# A two-helix minibinder for a Skp1-related protein

A phenylalanine on one of the target's helices sits amid the binding site of this Skp1-related protein from Caenorhabditis elegans, with nonpolar side chains nearby and charged ones on neighbouring loops. The binder is a 63-residue minibinder that lays two helices across the site.

Target sequence: MSSEEQDVKIVTSDDVEFIVSPKIANQSKLLADFVVLNQREPIPLKNVTSEIFKKVIEWCEYHAEDIPKPPDNVEEKRTDDIGEWDVEFLKVDKGTLFELVLAATYLDIKGLFNVTCKSIANSIKGKSPEEIRAVFNLGNETNME

Starting binder sequence: QSIRERARRNFRENERDLKEYLMYAYERSSDRSPEALKATFELINELFREMRERLKARLKLLQ

A model of the two together, with the target as the first chain:
Amino acid sequence: MSSEEQDVKIVTSDDVEFIVSPKIANQSKLLADFVVLNQREPIPLKNVTSEIFKKVIEWCEYHAEDIPKPPDNVEEKRTDDIGEWDVEFLKVDKGTLFELVLAATYLDIKGLFNVTCKSIANSIKGKSPEEIRAVFNLGNETNME
Amino acid sequence: QSIRERARRNFRENERDLKEYLMYAYERSSDRSPEALKATFELINELFREMRERLKARLKLLQ
């Protein structure tokens, strides 16, 4: 029973086509369903722009060679184990960060979702309430404009 | 259709996970005053309100 894994063709909301290898596509539970279907028609991602999808693919490419995840040995949602590359990758504006969270959720890429969450959580560590609001520009009713 | 329902389910599960990550970071914060706790809850609610609005807009495109 050999695998007939095929590249997955994607068309983003702004009509840009992507060709995604099985190794990359299998990191997304949504796209993995199409790796074995031999579907020739591009899969429309009406809710993800090419700009965001490029970043999703970049993350998946970097992590494609990751060592298999060890068993969970803490049972907590740790935030102190994000790698330096992921920290730098997530130095983006708030809007892009939210779009990455939504894209990871839609595409079902748990690893990407986890690191975006850790980035958000680490940005509040050790901060006062006022600093937390400033980091996310939330409830910025005191805007100097 | 099943893609929309799958996305909603994933969002609910991911919302729970994000709350857990935020609480983990807050529990390690040096400022655990009532003001910090209230600010953390307000932050969580505001983040999820914004994310829900974005999700709703994206799901409308799938109709």

Every structure and binding effect described here comes from computation, not experiment. Each design is built on the best design so far and compared with it, and all swaps are in the binder.

## N10R, A36G and I44V

On binder helix 1, N10 hydrogen-bonds to the backbone of target T105. On helix 2, A36 rests against target P129, while I44 has no lasting partner. Together, the swaps are predicted to improve binding, and all three are carried forward.

R10 bonds to the backbones of target T105 and Y106 and forms a salt bridge with D108, whereas G36 and V44 only graze the target. The charge pair may explain the gain, but no swap is isolated.

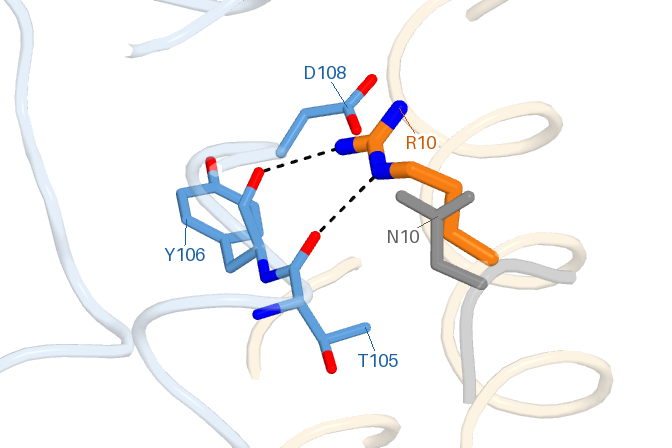
N10R beside target T105, Y106 and D108, with the old side chain gray, the new one orange and target residues blue. Only one of the repeated predictions is pictured each time, with dashes for its possible hydrogen bonds; the text counts only contacts that most of the models share.

## N14Y

N14, on helix 1, hydrogen-bonds to target T105 and touches the site's phenylalanine, F113. The tyrosine design is predicted to bind more tightly and becomes the best design so far. Y14 lies against target T105, D108, K110 and F113 and hydrogen-bonds to D108. Its ring probably fills space that asparagine leaves open while still offering a polar tip.

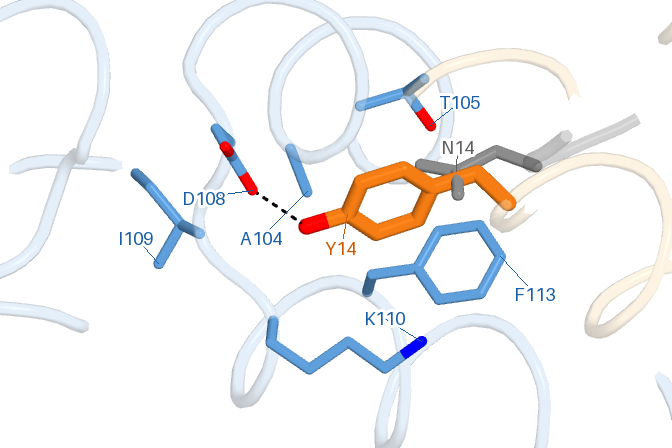
N14Y among target T105, D108, K110 and F113.

## L43I

L43, on helix 2, contacts target P129, I132, R133 and L138. Predicted binding is about the same with isoleucine, so leucine stays. The new side chain keeps only P129 and R133, suggesting that the other two contacts add little here.

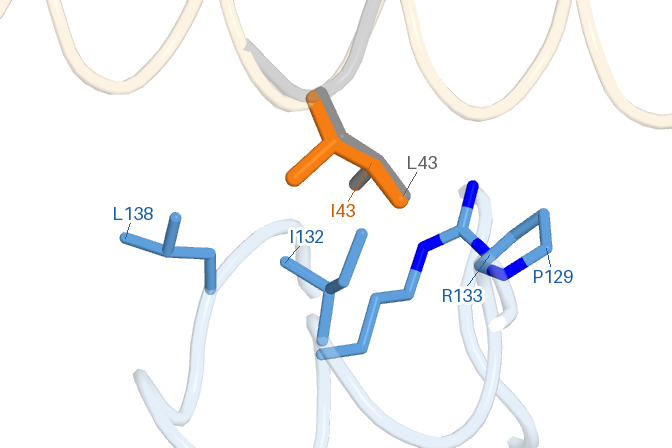
L43I near target P129, I132, R133 and L138.

## Y24W and E50K

Y24, on helix 1, lies along target K77, R78, T79 and K125, and E50, on helix 2, brushes target L138. The pair is predicted to stabilize the complex, and both swaps are kept.

The binder shifts, W24 adds a hydrogen bond to the backbone of target K77, and K50 meets target L102. Binder Y14 also gains a bond to the backbone of target K110. Either swap, or the repositioning they bring, could be responsible.

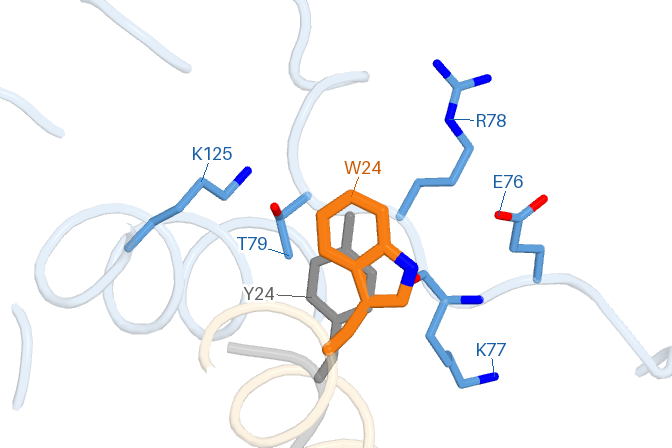
Y24W alongside target K77, R78, T79 and K125.

## R28H

R28, at the end of helix 1, has only glancing contact with target E76 and K125. Histidine is predicted to impair binding and is dropped. Its backbone bonds to that of target G126, but the binder moves, breaking the bond from its Y14 to target K110 and parting its L18 from target C117. Those losses may outweigh the new bond.

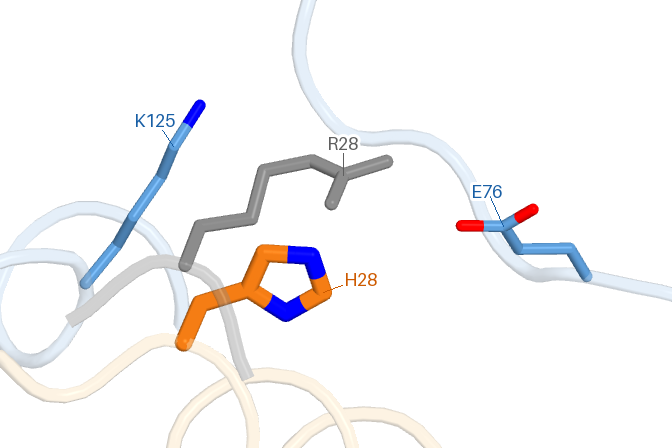
R28H near target E76 and K125.

## A39G

A39, on helix 2, nestles against target P129, I132 and R133. This design is predicted to bind far more weakly, so alanine remains. G39 scarcely reaches P129, and the binder shifts. The methyl group probably seats the helix on this patch, and glycine's flexibility may also loosen the helix itself.

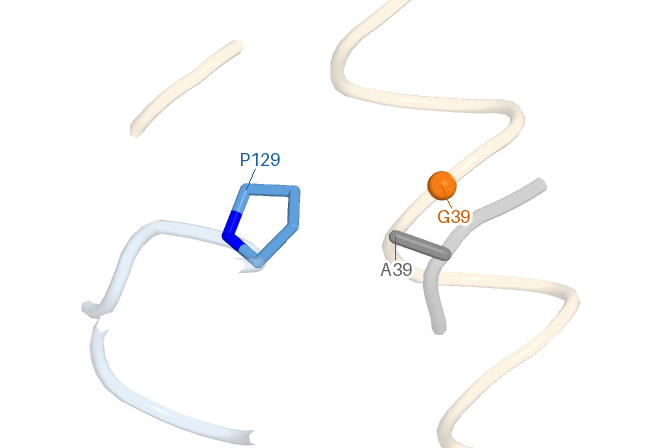
A39G beside target P129, with the old binder overlaid on the new pose.

## G36A

G36, on helix 2, skims target P129 and I132. Restoring the starting alanine is predicted to improve binding, and the swap is carried forward. A36 settles against target P129, while binder S29 gains a hydrogen bond to the backbone of target G126. Better packing and a steadier helix are plausible reasons, which suggests that the first design gained despite its glycine.

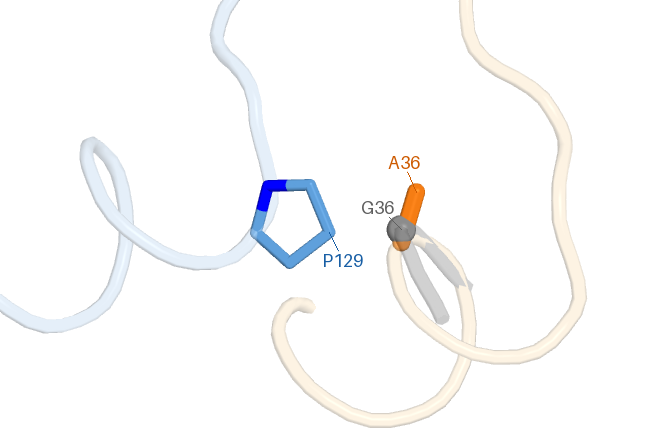
G36A next to target P129.

## R28H, E35A and T40V

Binder R28 grazes target K125. On helix 2, E35 leans on target P129 and T40 brushes target I132. The combination leaves predicted binding essentially unchanged and is not kept. A35 still meets P129, while H28 and V40 make only marginal contacts. The earlier cost of R28H does not show, perhaps offset by the accompanying swaps or the restored A36.

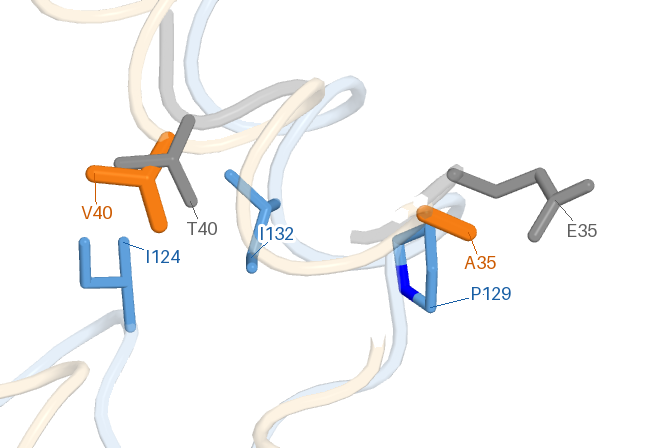
E35A and T40V near target I124, P129 and I132.

## E20A

E20, on helix 1, forms a salt bridge with target K77. The alanine design is predicted to bind about as tightly, and glutamate stays. A20 still touches K77 without pairing with its charge, so this bridge appears dispensable, as solvent-exposed ones often are.

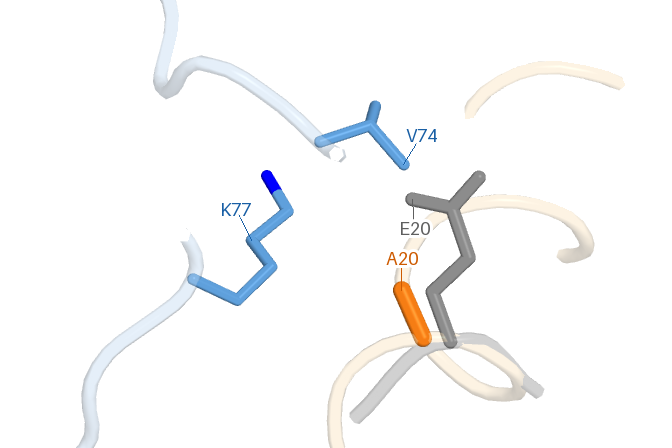
E20A beside target V74 and K77.

## W24Y

Binder W24 covers the target loop from K77 to T79 and bonds to the K77 backbone. Returning to tyrosine makes little predicted difference, so tryptophan remains. Y24 covers the same loop and hydrogen-bonds to target E76 instead. Either ring seems adequate, which cautions against crediting the earlier gain to tryptophan alone.

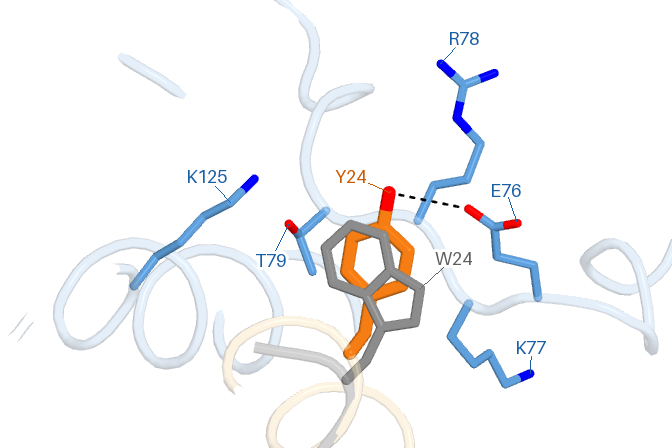
W24Y alongside target E76, K77, R78 and T79.

## K38A

K38, on helix 2, only just reaches target R133. The swap is predicted to leave the complex about as stable and is not adopted. A38 makes similarly faint contact, as fits a position at the edge of the interface.

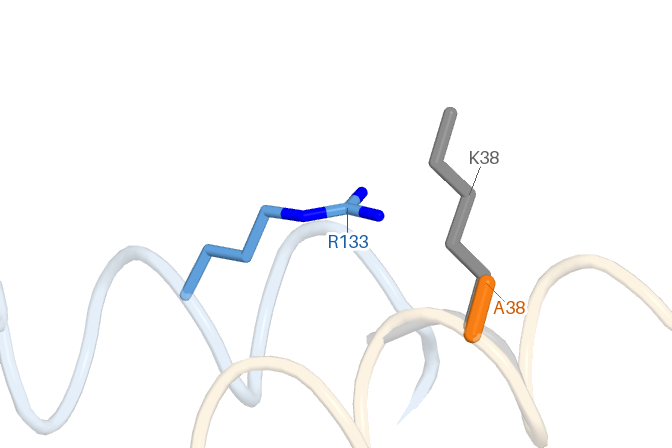
K38A near target R133.

## E13D, A39M and L61K

E13, on helix 1, grazes target K110. On helix 2, A39 fits against target P129, I132 and R133, and L61 against target L30, I43 and P44. These swaps are predicted to destabilize the complex greatly and are discarded.

The binder shifts, M39 retains only target R133, and neither D13 nor K61 holds a steady contact. Methionine may be too bulky for its patch, and lysine poorly suited to a nonpolar one, but their effects cannot be separated.

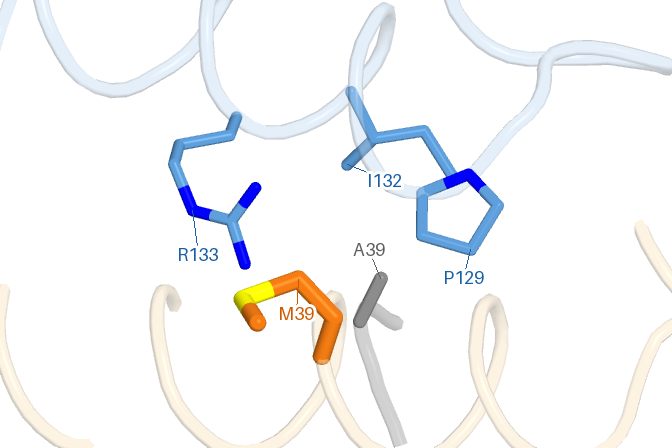
A39M beside target P129, I132 and R133.

## R58A

R58, late in helix 2, lies against target L30 and Y106 and forms a salt bridge with target D108. With alanine, the design is predicted to bind more weakly, so arginine stays. A58 touches target N47 and Y106, but the bridge is gone, and binder Y14 loses its bonds to the backbones of target I109 and K110. Arginine probably helps hold the binder against this loop.

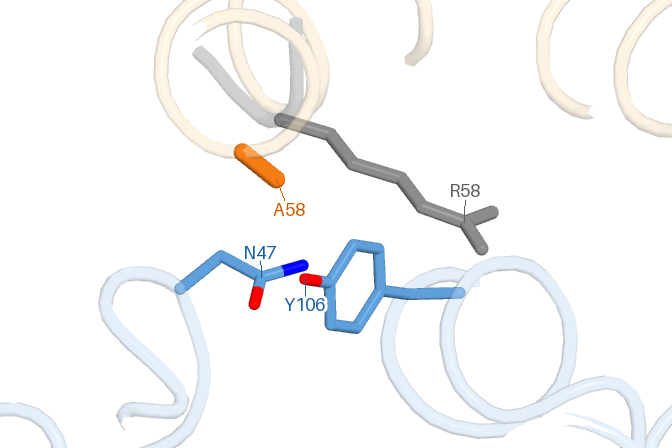
R58A near target N47 and Y106, with the old binder overlaid on the new pose.

## E46W

E46, on helix 2, has no consistent target contact. Tryptophan is predicted to be roughly neutral for binding and is not retained. W46 reaches target F98 and L138, but binder L22 loses target I124 and binder W24 loses target R78, so gains and losses may cancel.

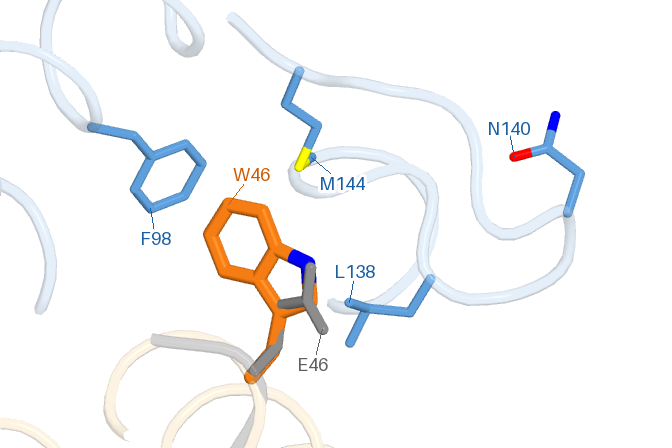
E46W among target F98, L138, N140 and M144.

## K38Q, L43Y and E46F

Along helix 2, K38 brushes target R133, L43 contacts target F98, I124 and F136, and E46 lacks a steady partner. Predicted binding hardly changes, and none of the swaps is kept. Q38 stays peripheral, Y43 spreads across target I120, I124, I132, V135 and F136, and F46 meets target F136 and N140. The loss of two polar links to target K77 may offset this wider coverage.

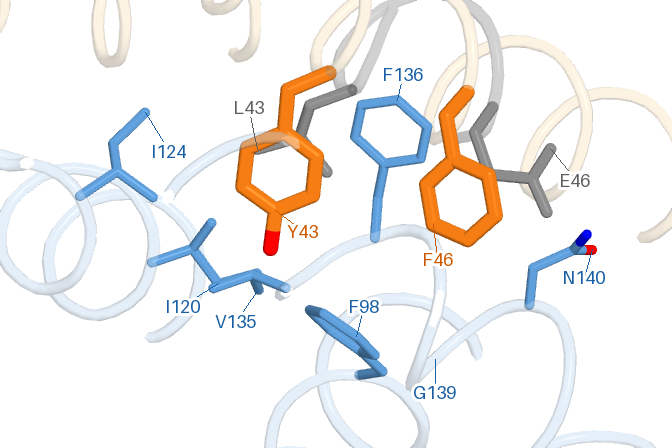
L43Y and E46F among target F98, I120, I124, V135, F136 and N140.

## E35D

E35, early in helix 2, rests on target P129. The shorter acid is predicted to bind about equally well, so glutamate remains. D35 keeps that contact and adds a salt bridge with target R133, which apparently contributes little.

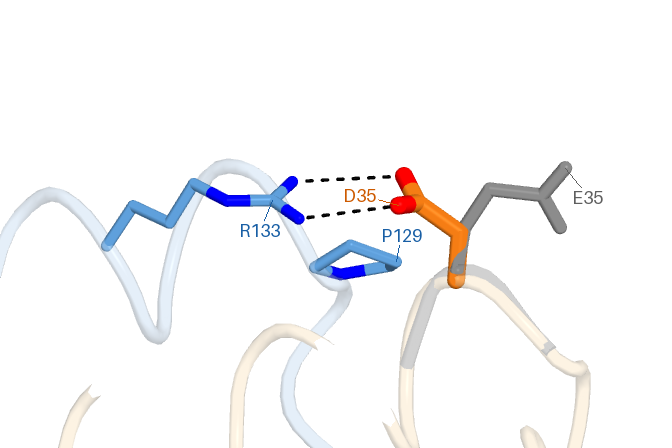
E35D next to target P129 and R133.

## E46A

Binder E46 makes no lasting contact with the target. Trimming it to alanine has no clear effect on predicted binding, and the swap is set aside. A46 merely skims target M144. With large and small side chains faring alike, this position seems to carry little of the interface.

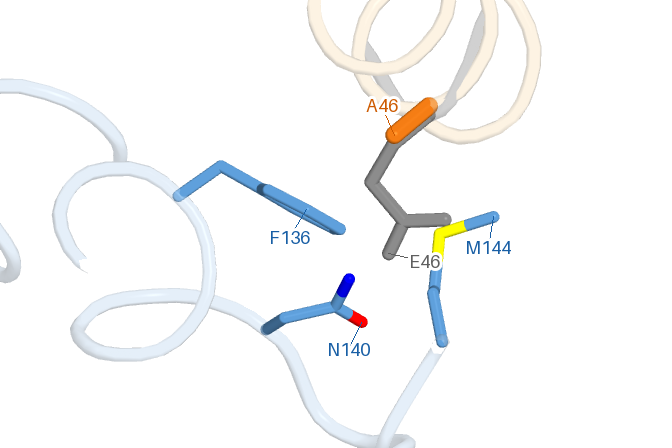
E46A near target F136, N140 and M144.

## L18Q

L18, on helix 1, sits against target C117. Glutamine is predicted to impair binding severely, so leucine stays. Q18 touches target F113 and C117, but binder Y14 loses contacts with target T105 and I109, and binder D17 loses its salt bridge with target K110. Placing a polar amide on this nonpolar surface is probably costly and may unsettle its neighbours.

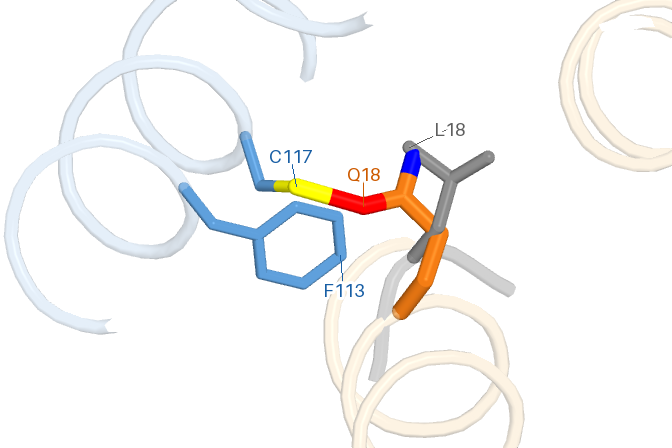
L18Q beside target F113 and C117.

## Y14F

Binder Y14 contacts target T105 and F113 and hydrogen-bonds to target D108 and the backbones of I109 and K110. Removing its hydroxyl is predicted to destabilize the complex, and tyrosine is retained. The binder adopts a different pose, with F14 against target V101, F113, C117 and I120. The hydroxyl likely ties the ring to the loop and helps set the binder's placement.

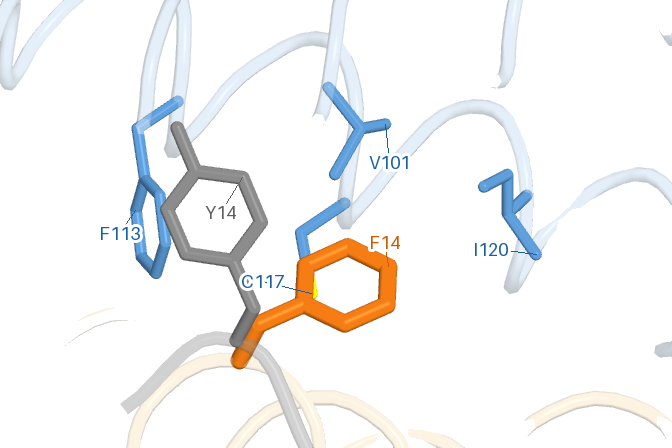
Y14F among target V101, F113, C117 and I120, with the old binder overlaid on the new pose.

## N10R, N14Y, Y24W, I44V and E50K together

The best design overall carries these five swaps and is predicted to bind far more tightly than the starting binder, with a confidently modelled interface.

Final binder sequence: QSIRERARRRFREYERDLKEYLMWAYERSSDRSPEALKATFELVNELFRKMRERLKARLKLLQ

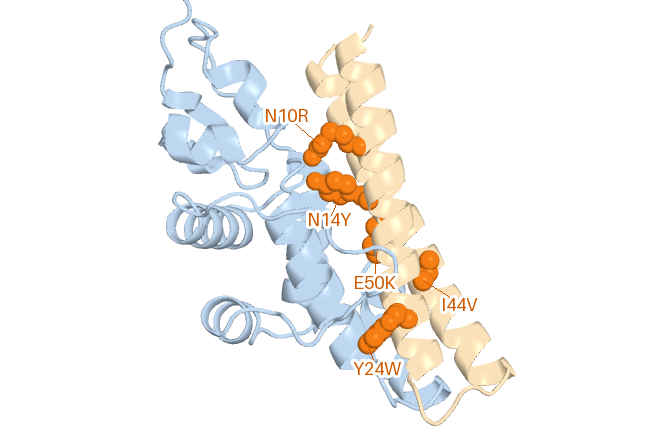
The whole final complex, with the target pale blue, the binder pale orange and side chains that differ from the start as orange spheres.

## What this target wants from a binder

On helix 1, the predictions favor tyrosine at position 14, where it both covers target F113 and hydrogen-bonds to the loop from D108 to K110, and a nonpolar leucine at 18 against target C117. Tryptophan and tyrosine both suit position 24. Arginines at 10 and 58 pair with target D108, although only 58 is tested alone.

On helix 2, they favor alanines at 36 and 39 against target P129. Leucine at 61 covers a nonpolar patch, though its contribution is not isolated. Positions 35, 38, 43 and 46 tolerate the swaps tried, with no predicted reward for extra bulk or another salt bridge.

The predictions argue against glycine at 36 or 39, a polar side chain at 18, and removing the hydroxyl at 14 or the arginine at 58. Less firmly, they disfavor histidine at 28, a bulky residue at 39 and a charge at 61.